# Editing a nanobody against FlgC

The target is the bacterial flagellar basal-body rod protein FlgC: MGFLDGMDISASGLTAQRLRMDVISDNIANIDTTRTESGDPYKRKYVVLQERPNNFSDILGSSLLSKTAGGVVVSEIGEDASQGELVYDPSNPDANQDGYVEMPNVDITQEMVDMISAYRSYEANVTSFNAYKEMAVKTLEIGK

The starting nanobody, numbered sequentially along its chain, is: EVQLVESGGGLVQAGGSLRLSCVASGITGSLPFLAWYRQPPGNERDWVATILPFIIRYADSVKGRFTVSRDNAKNTLYLQMNSLEPEDTATYYCWDFERNIWGQGTLVTVSS

Modelled complex:
């Protein structure tokens, strides 16, 4: 694996985990959003990650390193359609005829746990990316 | 080992302001995952704010009135509470949700 391949793998991971953190933070921000622009309560969103296909050079080269993927990409942002908790609140303008409001199906504690996972993955990718960048700079300075 | 200590609670009149502090001890660096929760008398703990490395999120009930800030050099998290209402009466807790460590809480009472 060359320096540029390591930087590409780390950069794709940075983008994926940053988007994942943004989606999780949006879920947290909307935990009480009983009415979106569509008129429905907010539904939890999530990212679907997919392994990025290996580039052509990986296929042609006889790499002695791990056969790991060439990084990850976001294949889609999904939405959990499950019904949220019904809460009796007849004074709420979004309450139905029986006085119940459907809350978003977001569990704040689970979202916070997922954020830790996403951030630690992001942090690892930042560390790897900076290491590859520093090695690339050193290589150029020595005069390739 | 890691301990969180809240302070700054007290009695305040409606419309007033109060600043809470949460001081972390027993660590060798920053705590990137913190939250403020509050427990009104006789009720469950309610989420107030989540502090993440890049983003701070607030519950709708406090958005615009409460502001979180932090001083990483002192390992201190602050909650500035403005325009306080009697509904804000609660014991306020800070939480390191990566380590699952809670502070002991500081009582805020808002009189009408």
């Amino acid at each position: 694996m060359g320096f540029l391949d390591g930087m590409d793998i780390s950069a794709s991971g940075l983008t994926a985990q940053r988007l994942r953190m943004d989606v999780i933070s949006d879920n947290i921000a909307n935990i009480d959003t009983t009415r979106t622009e569509s008129g429905d309560p907010y539904k939890r969103k999530y990212v679907v990650l997919q392994e990025r296909p290996n580039n052509f050079s990986d296929i042609l080269g006889s790499s002695l390193l791990s056969k790991t993927a060439g990084g990850v990409v976001v294949s889609e942002i999904g939405e959990d359609a499950s019904q949220g908790e019904l809460v009796y609140d007849p004074s709420n303008p979004d309450a139905n005829q029986d006085g119940y409001v459907e809350m978003p199906n977001v569990d704040i504690t689970q979202e916070m746990v997922d954020m830790i996972s996403a951030y630690r993955s992001y942090e690892a990718n930042v560390t790897s990316f900076n290491a590859y960048k520093e090695m690339a700079v050193k290589t150029l300075e020595i005069g390739k | 080992e890691v301990q969180l200590v809240e302070s700054g609670g007290g009695l305040v009149q409606a419309g007033g302001s109060l600043r809470l502090s949460c001081v972390a001890s027993g660590i060798t660096g920053s705590l990137p995952f913190l939250a403020w929760y509050r427990q009104p008398p006789g009720n469950e703990r309610d989420w107030v704010a989540t502090i993440l490395p890049f983003i701070i999120r607030y519950a709708d009930s406090v958005k615009g009135r409460f502001t979180v800030s932090r001083d990483n050099a002192k390992n201190t998290l602050y909650l500035q509470m403005n325009s306080l209402e009697p509904e804000d009466t609660a014991t306020y807790y800070c939480w390191d949700f990566e380590r699952n460590i809670w502070g002991q809480g500081t009582l805020v009472t808002v009189s009408s």

All structures and outcomes described here are computed rather than measured, and real binding may differ.

## Round 1: F33→T + F54→D

With F33→T in CDR1 and F54→D in CDR2, the design ranks lower than the start. The binder's F33 lies against target M115, I116 and Y119, and its F54 against target M21, Y119 and Y122. The variant cannot be placed reliably on the target. Small polar side chains probably cover this hydrophobic surface poorly, though neither edit can be blamed separately.

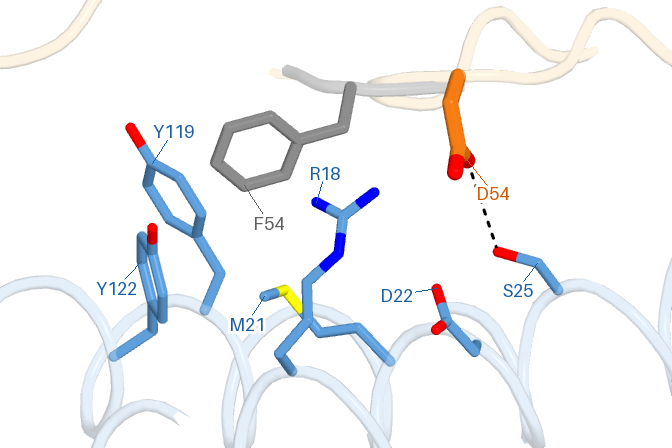
F54→D is shown with the old side chain in gray, the new one in orange, and target residues including M21, Y119 and Y122 in blue. The close-ups each come from a single predicted structure, whose polar contacts are dashed; the text counts only contacts that most of the models share.

## Round 2: L52→R

Predicted affinity falls sharply with L52→R in CDR2. The leucine rests on target M115, whereas the arginine variant has no dependable modelled position. A long, charged side chain is likely hard to accommodate against a nonpolar surface, and the starting design stays.

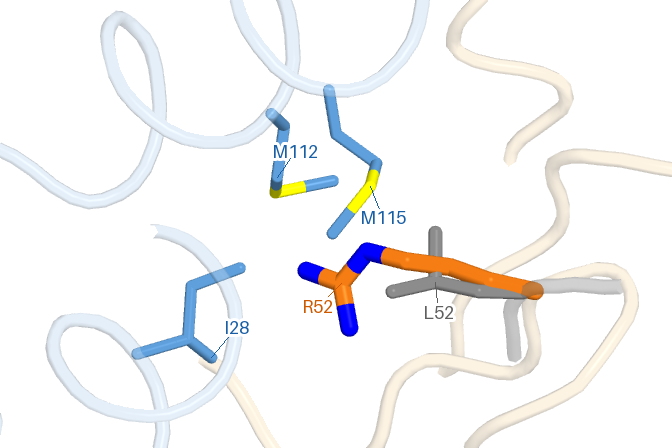
L52→R, with the variant laid onto the earlier design's pose, is shown near target I28, M112 and M115.

## Round 3: I55→S

The CDR2 edit I55→S ranks higher and becomes the running best. Isoleucine merely leans on target S25, while serine forms a hydrogen bond with it. Matching a polar target residue with a polar partner plausibly accounts for the gain.

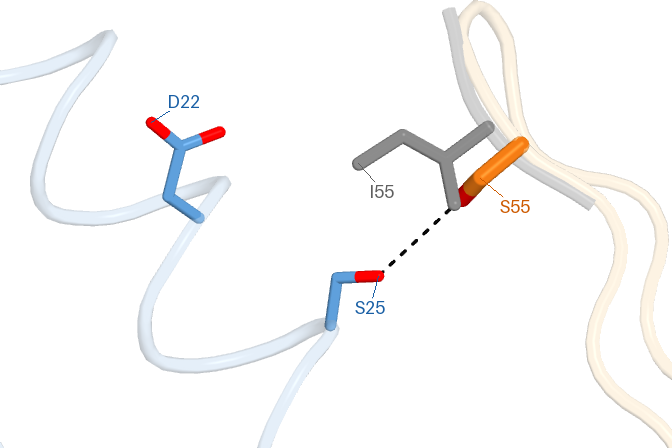
I55→S is shown beside target D22 and S25.

## Round 4: A35→M

A35→M, in CDR1, is inferior to the running best by the score. Both side chains only graze target M112, but with methionine the binder shifts. Its W47 loses target I28, its W95 loses target M112, and its R57 gives up a hydrogen bond to target S25. Binder R99 also approaches the similarly charged target R120. The extra bulk seems to displace useful contacts without supplying its own.

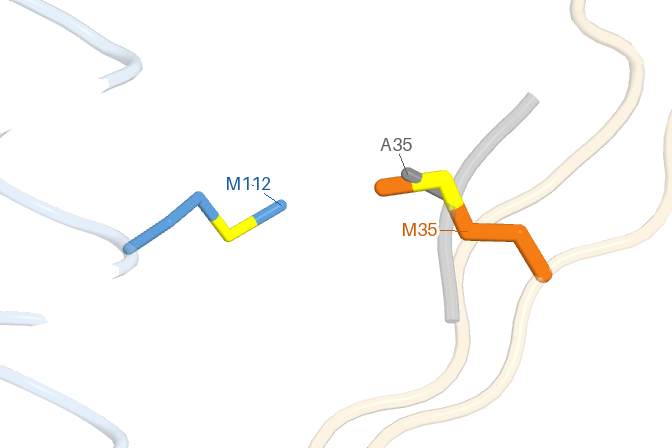
A35→M is shown near target M112.

## Round 5: A59→R

Predicted affinity rises with A59→R in CDR2, and the edit is carried forward. Alanine has no lasting contact with the target, but arginine reaches target D32 and forms a salt bridge. Binder D60 gains a backbone hydrogen bond to the same residue, and binder P53 picks up target M21. A positive charge probably suits this spot because the two aspartates, one from each protein, otherwise sit unfavorably close.

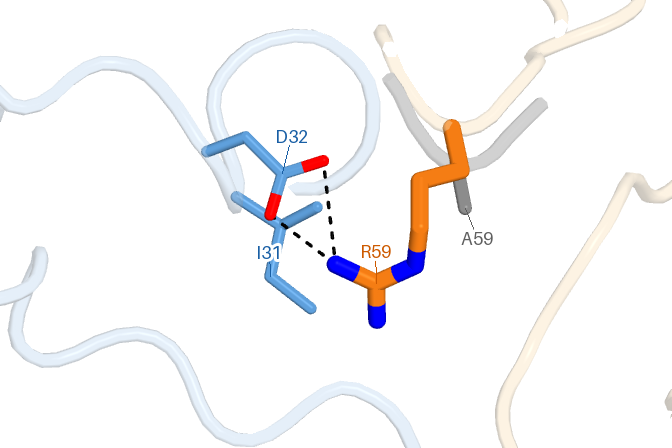
A59→R is shown with target I31 and D32.

## Round 6: P32→K + S55→Y

Combining P32→K in CDR1 with S55→Y in CDR2 leaves the rank essentially unchanged, and neither is kept. Lysine settles against target Y119, which proline only brushes. Tyrosine trades serine's hydrogen bond to target S25 for hydrogen bonds to target D22, and spreads over target M21, S25 and M115. Meanwhile, binder L52 loses target S25 and I28, and binder P53 loses target M21. The gains and losses may cancel.

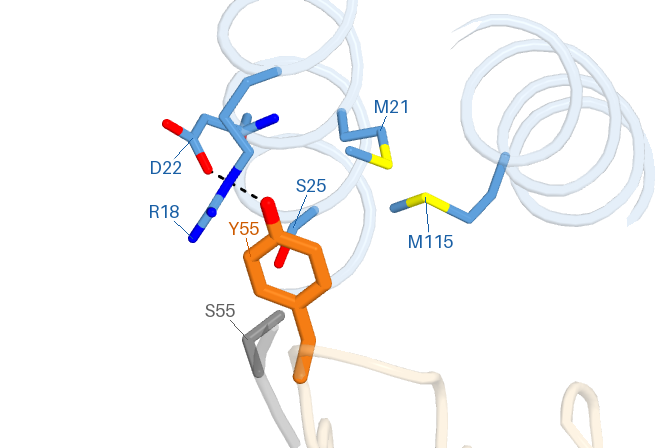
S55→Y is shown among target M21, D22, S25 and M115.

## Round 7: L52→V

The design carrying L52→V ranks worse than the running best. Leucine here spans target S25, I28 and M115, while the shorter valine reaches only M115. Binder F54 gains target Y119, but binder P53 loses target M21 and M115, and binder R57 loses a hydrogen bond to target S25. In this setting, the smaller side chain appears to loosen the fit of CDR2.

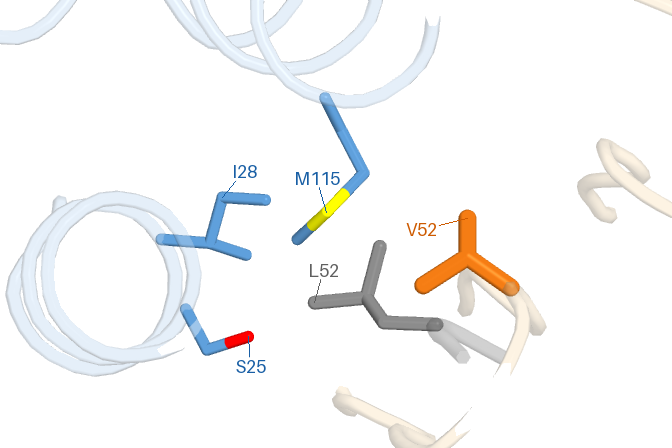
L52→V is shown with target S25, I28 and M115.

## Round 8: R59→S

With R59→S, predicted affinity is lower. Serine makes no consistent target contact, so the salt bridge to target D32 disappears, along with the contact between binder P53 and target M21. Since alanine and serine both trail arginine, reach and positive charge seem to be what this position rewards. R59 stays.

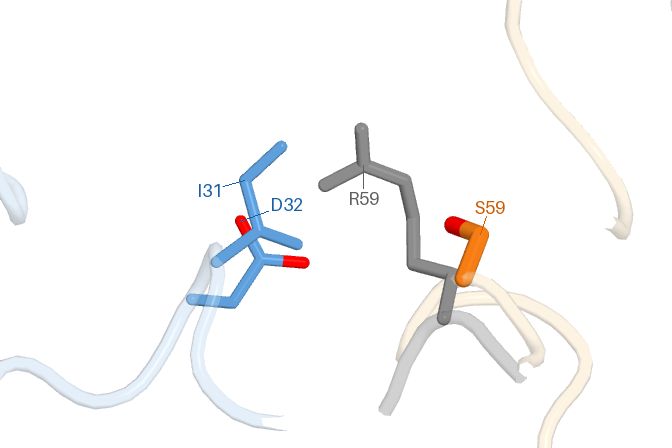
R59→S is shown beside target I31 and D32.

## Round 9: L34→M

The CDR1 edit L34→M ranks lower and is dropped. Neither side chain steadily touches the target, so direct contacts do not explain the result. An indirect effect is possible: although binder F54 gains target Y119, binder L52 slips from target S25 and I28, and binder P53 from target M21.

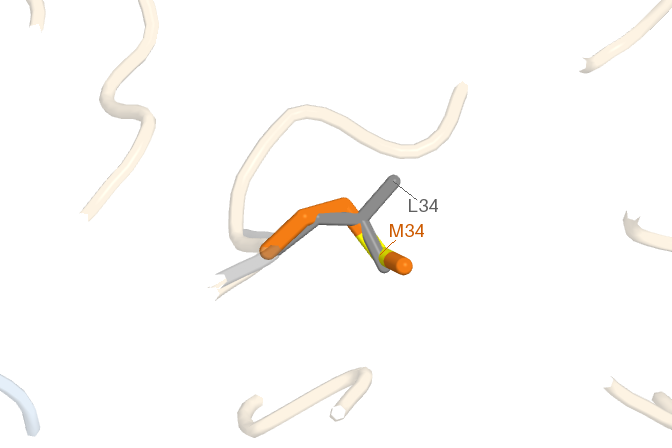
L34→M is shown with no target residue close enough to be drawn.

## Round 10: P53→F

P53→F, in CDR2, is far inferior by the score. Proline nestles against target M21, M115 and Y119, while phenylalanine keeps M21 and Y119 and exchanges M115 for Y122. That exchange hardly explains so large a drop. Proline restricts the backbone and may hold the loop in a useful shape, or the aromatic ring may simply be too bulky.

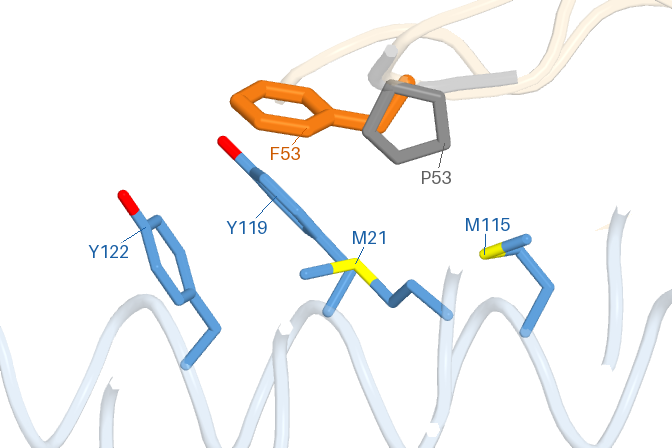
P53→F is shown among target M21, M115, Y119 and Y122.

## Round 11: F33→I

Predicted affinity holds about level with F33→I, so the running best stands. Isoleucine keeps target M115 and I116 and touches M112 in place of Y119. Nearby, binder S30 gains a hydrogen bond to target R120, and binder P32 rests against it. An aromatic ring seems dispensable at position 33 when another sizeable hydrophobic side chain replaces it.

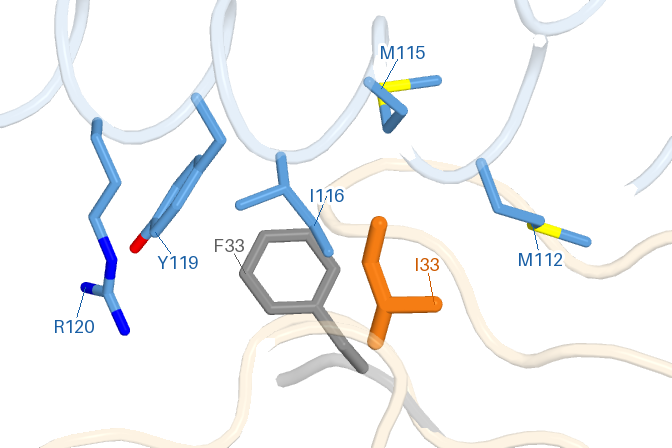
F33→I is shown with target M112, M115, I116, Y119 and R120.

## Round 12: L52→V + F97→A

Together, L52→V in CDR2 and F97→A in CDR3 rank better, and both enter the running best. Valine gives up target S25 and I28 but now touches M112 as well as M115. Alanine keeps target M112 and releases I116. Binder W95 gains target T109 and binder F54 gains target Y119, while binder P53 loses target M21 and M115.

L52→V alone lowered the rank of this same design in round 7, so F97→A makes the difference when valine is present. Removing the ring may let the binder settle differently around target M112. Whether alanine would help alongside L52 is untested.

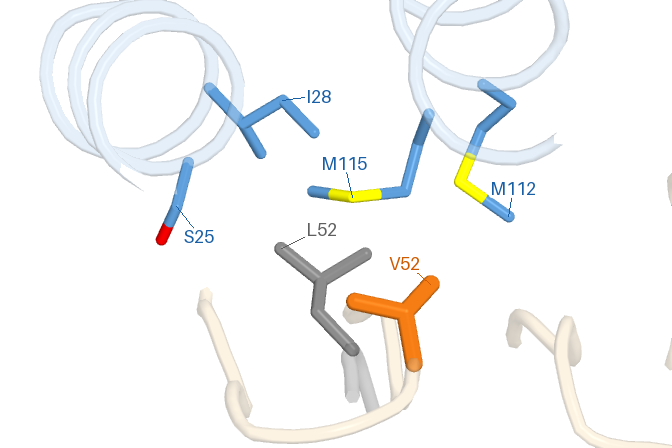
L52→V is shown near target S25, I28, M112 and M115.

## Round 13: R57→V

R57→V, in CDR2, ranks about the same and is not adopted. Arginine forms hydrogen bonds to target S25 and a salt bridge to target D26, while valine retains only their shared packing against target I28 and A29. Binder D60 also loses its backbone hydrogen bond and packing with target D32. The arginine's polar bonds apparently add little overall, perhaps because they compete with water.

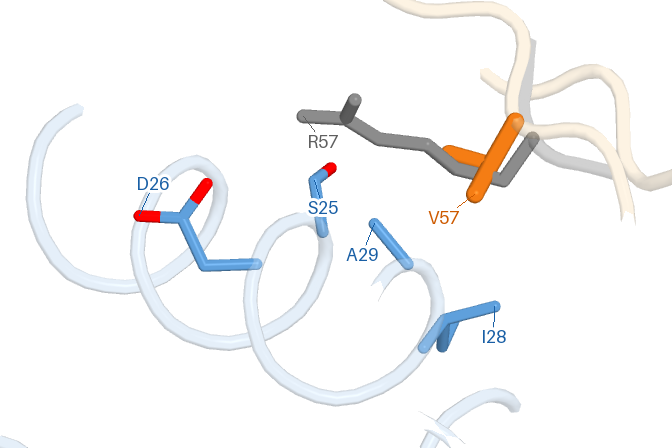
R57→V is shown with target S25, D26, I28 and A29.

## Round 14: F33→P

Predicted affinity falls steeply with F33→P. Of the phenylalanine's partners, target M115, I116 and Y119, proline keeps only I116. Binder P53 regains target M115, but binder F54 loses target Y119. Given that isoleucine was tolerated, the likely problem is too little hydrophobic coverage, possibly compounded by proline's constraint on the CDR1 backbone.

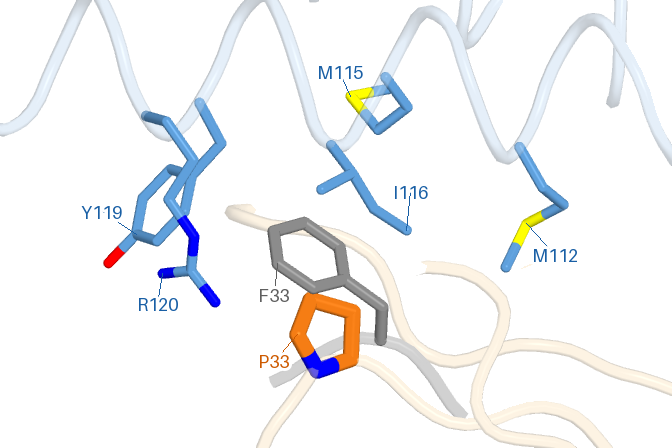
F33→P is shown among target M112, M115, I116, Y119 and R120.

## Round 15: L34→M + N100→D

Pairing L34→M with N100→D in CDR3 makes little difference to the score, and the running best is retained. Either side chain at binder position 34 only skims target M112, and neither residue at position 100 holds a target contact. Binder D60 loses its packing against target D32. The contacts do not reveal why the penalty seen for methionine in round 9 is absent here.

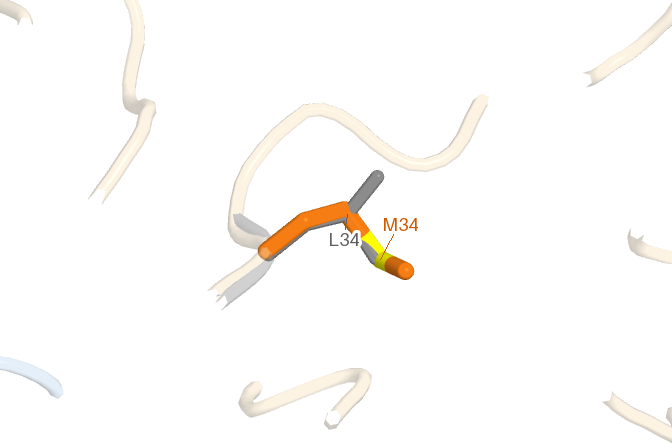
L34→M is shown without target residues, as none lies close enough to be drawn.

## Round 16: P32→L

The rank stays much the same with P32→L, which is not carried forward. Proline just brushes target R120, while leucine lies against target Y119. This added contact may be worth little because the binder's F33, P53 and F54 already surround that tyrosine.

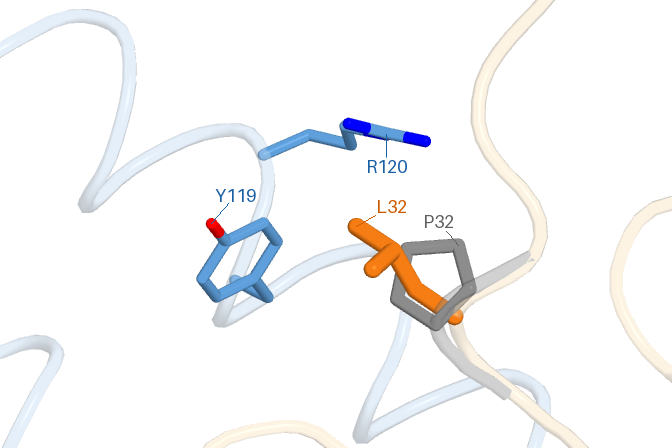
P32→L is shown beside target Y119 and R120.

## Round 17: L34→M + R57→V

L34→M with R57→V is roughly equal to the running best by the score, and neither is kept. Methionine, like leucine, only grazes target M112. Valine again holds target I28 and A29 without the polar bonds to S25 and D26. At target D32, binder R59 loses packing and binder D60 loses its backbone hydrogen bond, but the close approach of like charges also disappears. The outcome matches R57→V alone, suggesting that methionine matters little in this background.

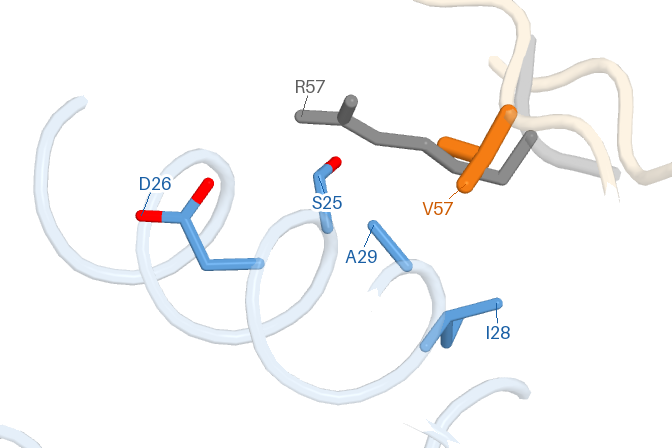
R57→V is shown near target S25, D26, I28 and A29.

## What the predictions favor

The best design overall comes from round 12 and carries L52→V + I55→S + A59→R + F97→A. It ranks far higher than the start, and its interface is predicted with confidence.

Its sequence is: EVQLVESGGGLVQAGGSLRLSCVASGITGSLPFLAWYRQPPGNERDWVATIVPFSIRYRDSVKGRFTVSRDNAKNTLYLQMNSLEPEDTATYYCWDAERNIWGQGTLVTVSS

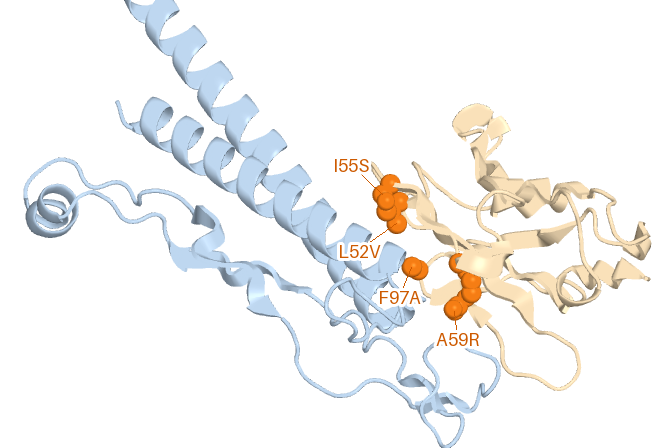
The final complex shows the target in pale blue, the binder in pale orange, and the side chains that differ from the start as orange spheres.

The predictions favor a close hydrophobic fit over the target's helical M112, M115, I116 and Y119. Binder position 33 calls for a sizeable nonpolar residue, either phenylalanine or isoleucine. P53 is preferred over phenylalanine beside target Y119, with binder F54 extending the cover to target R18, M21 and Y122. Around target M112, the compact V52 and A97 do well as a pair, alongside binder T50 and W95.

Among the polar contacts, the model favors serine over isoleucine at binder position 55, bonded to target S25, and arginine at position 59, paired with target D32. Position 57 accepts arginine or valine against target I28 and A29. Binder W47, on target I28, I31 and I108, and binder E98, paired with target R120, also form part of the interface, though neither was varied.

The edits to avoid are arginine at binder position 52, phenylalanine at 53 and proline at 33, all of which sharply lower predicted affinity. The predictions also discourage methionine at 35, a short neutral residue at 59, small polar residues at 33 and 54 together, and valine at 52 while F97 remains. Methionine at 34 brings no gain in any background tried.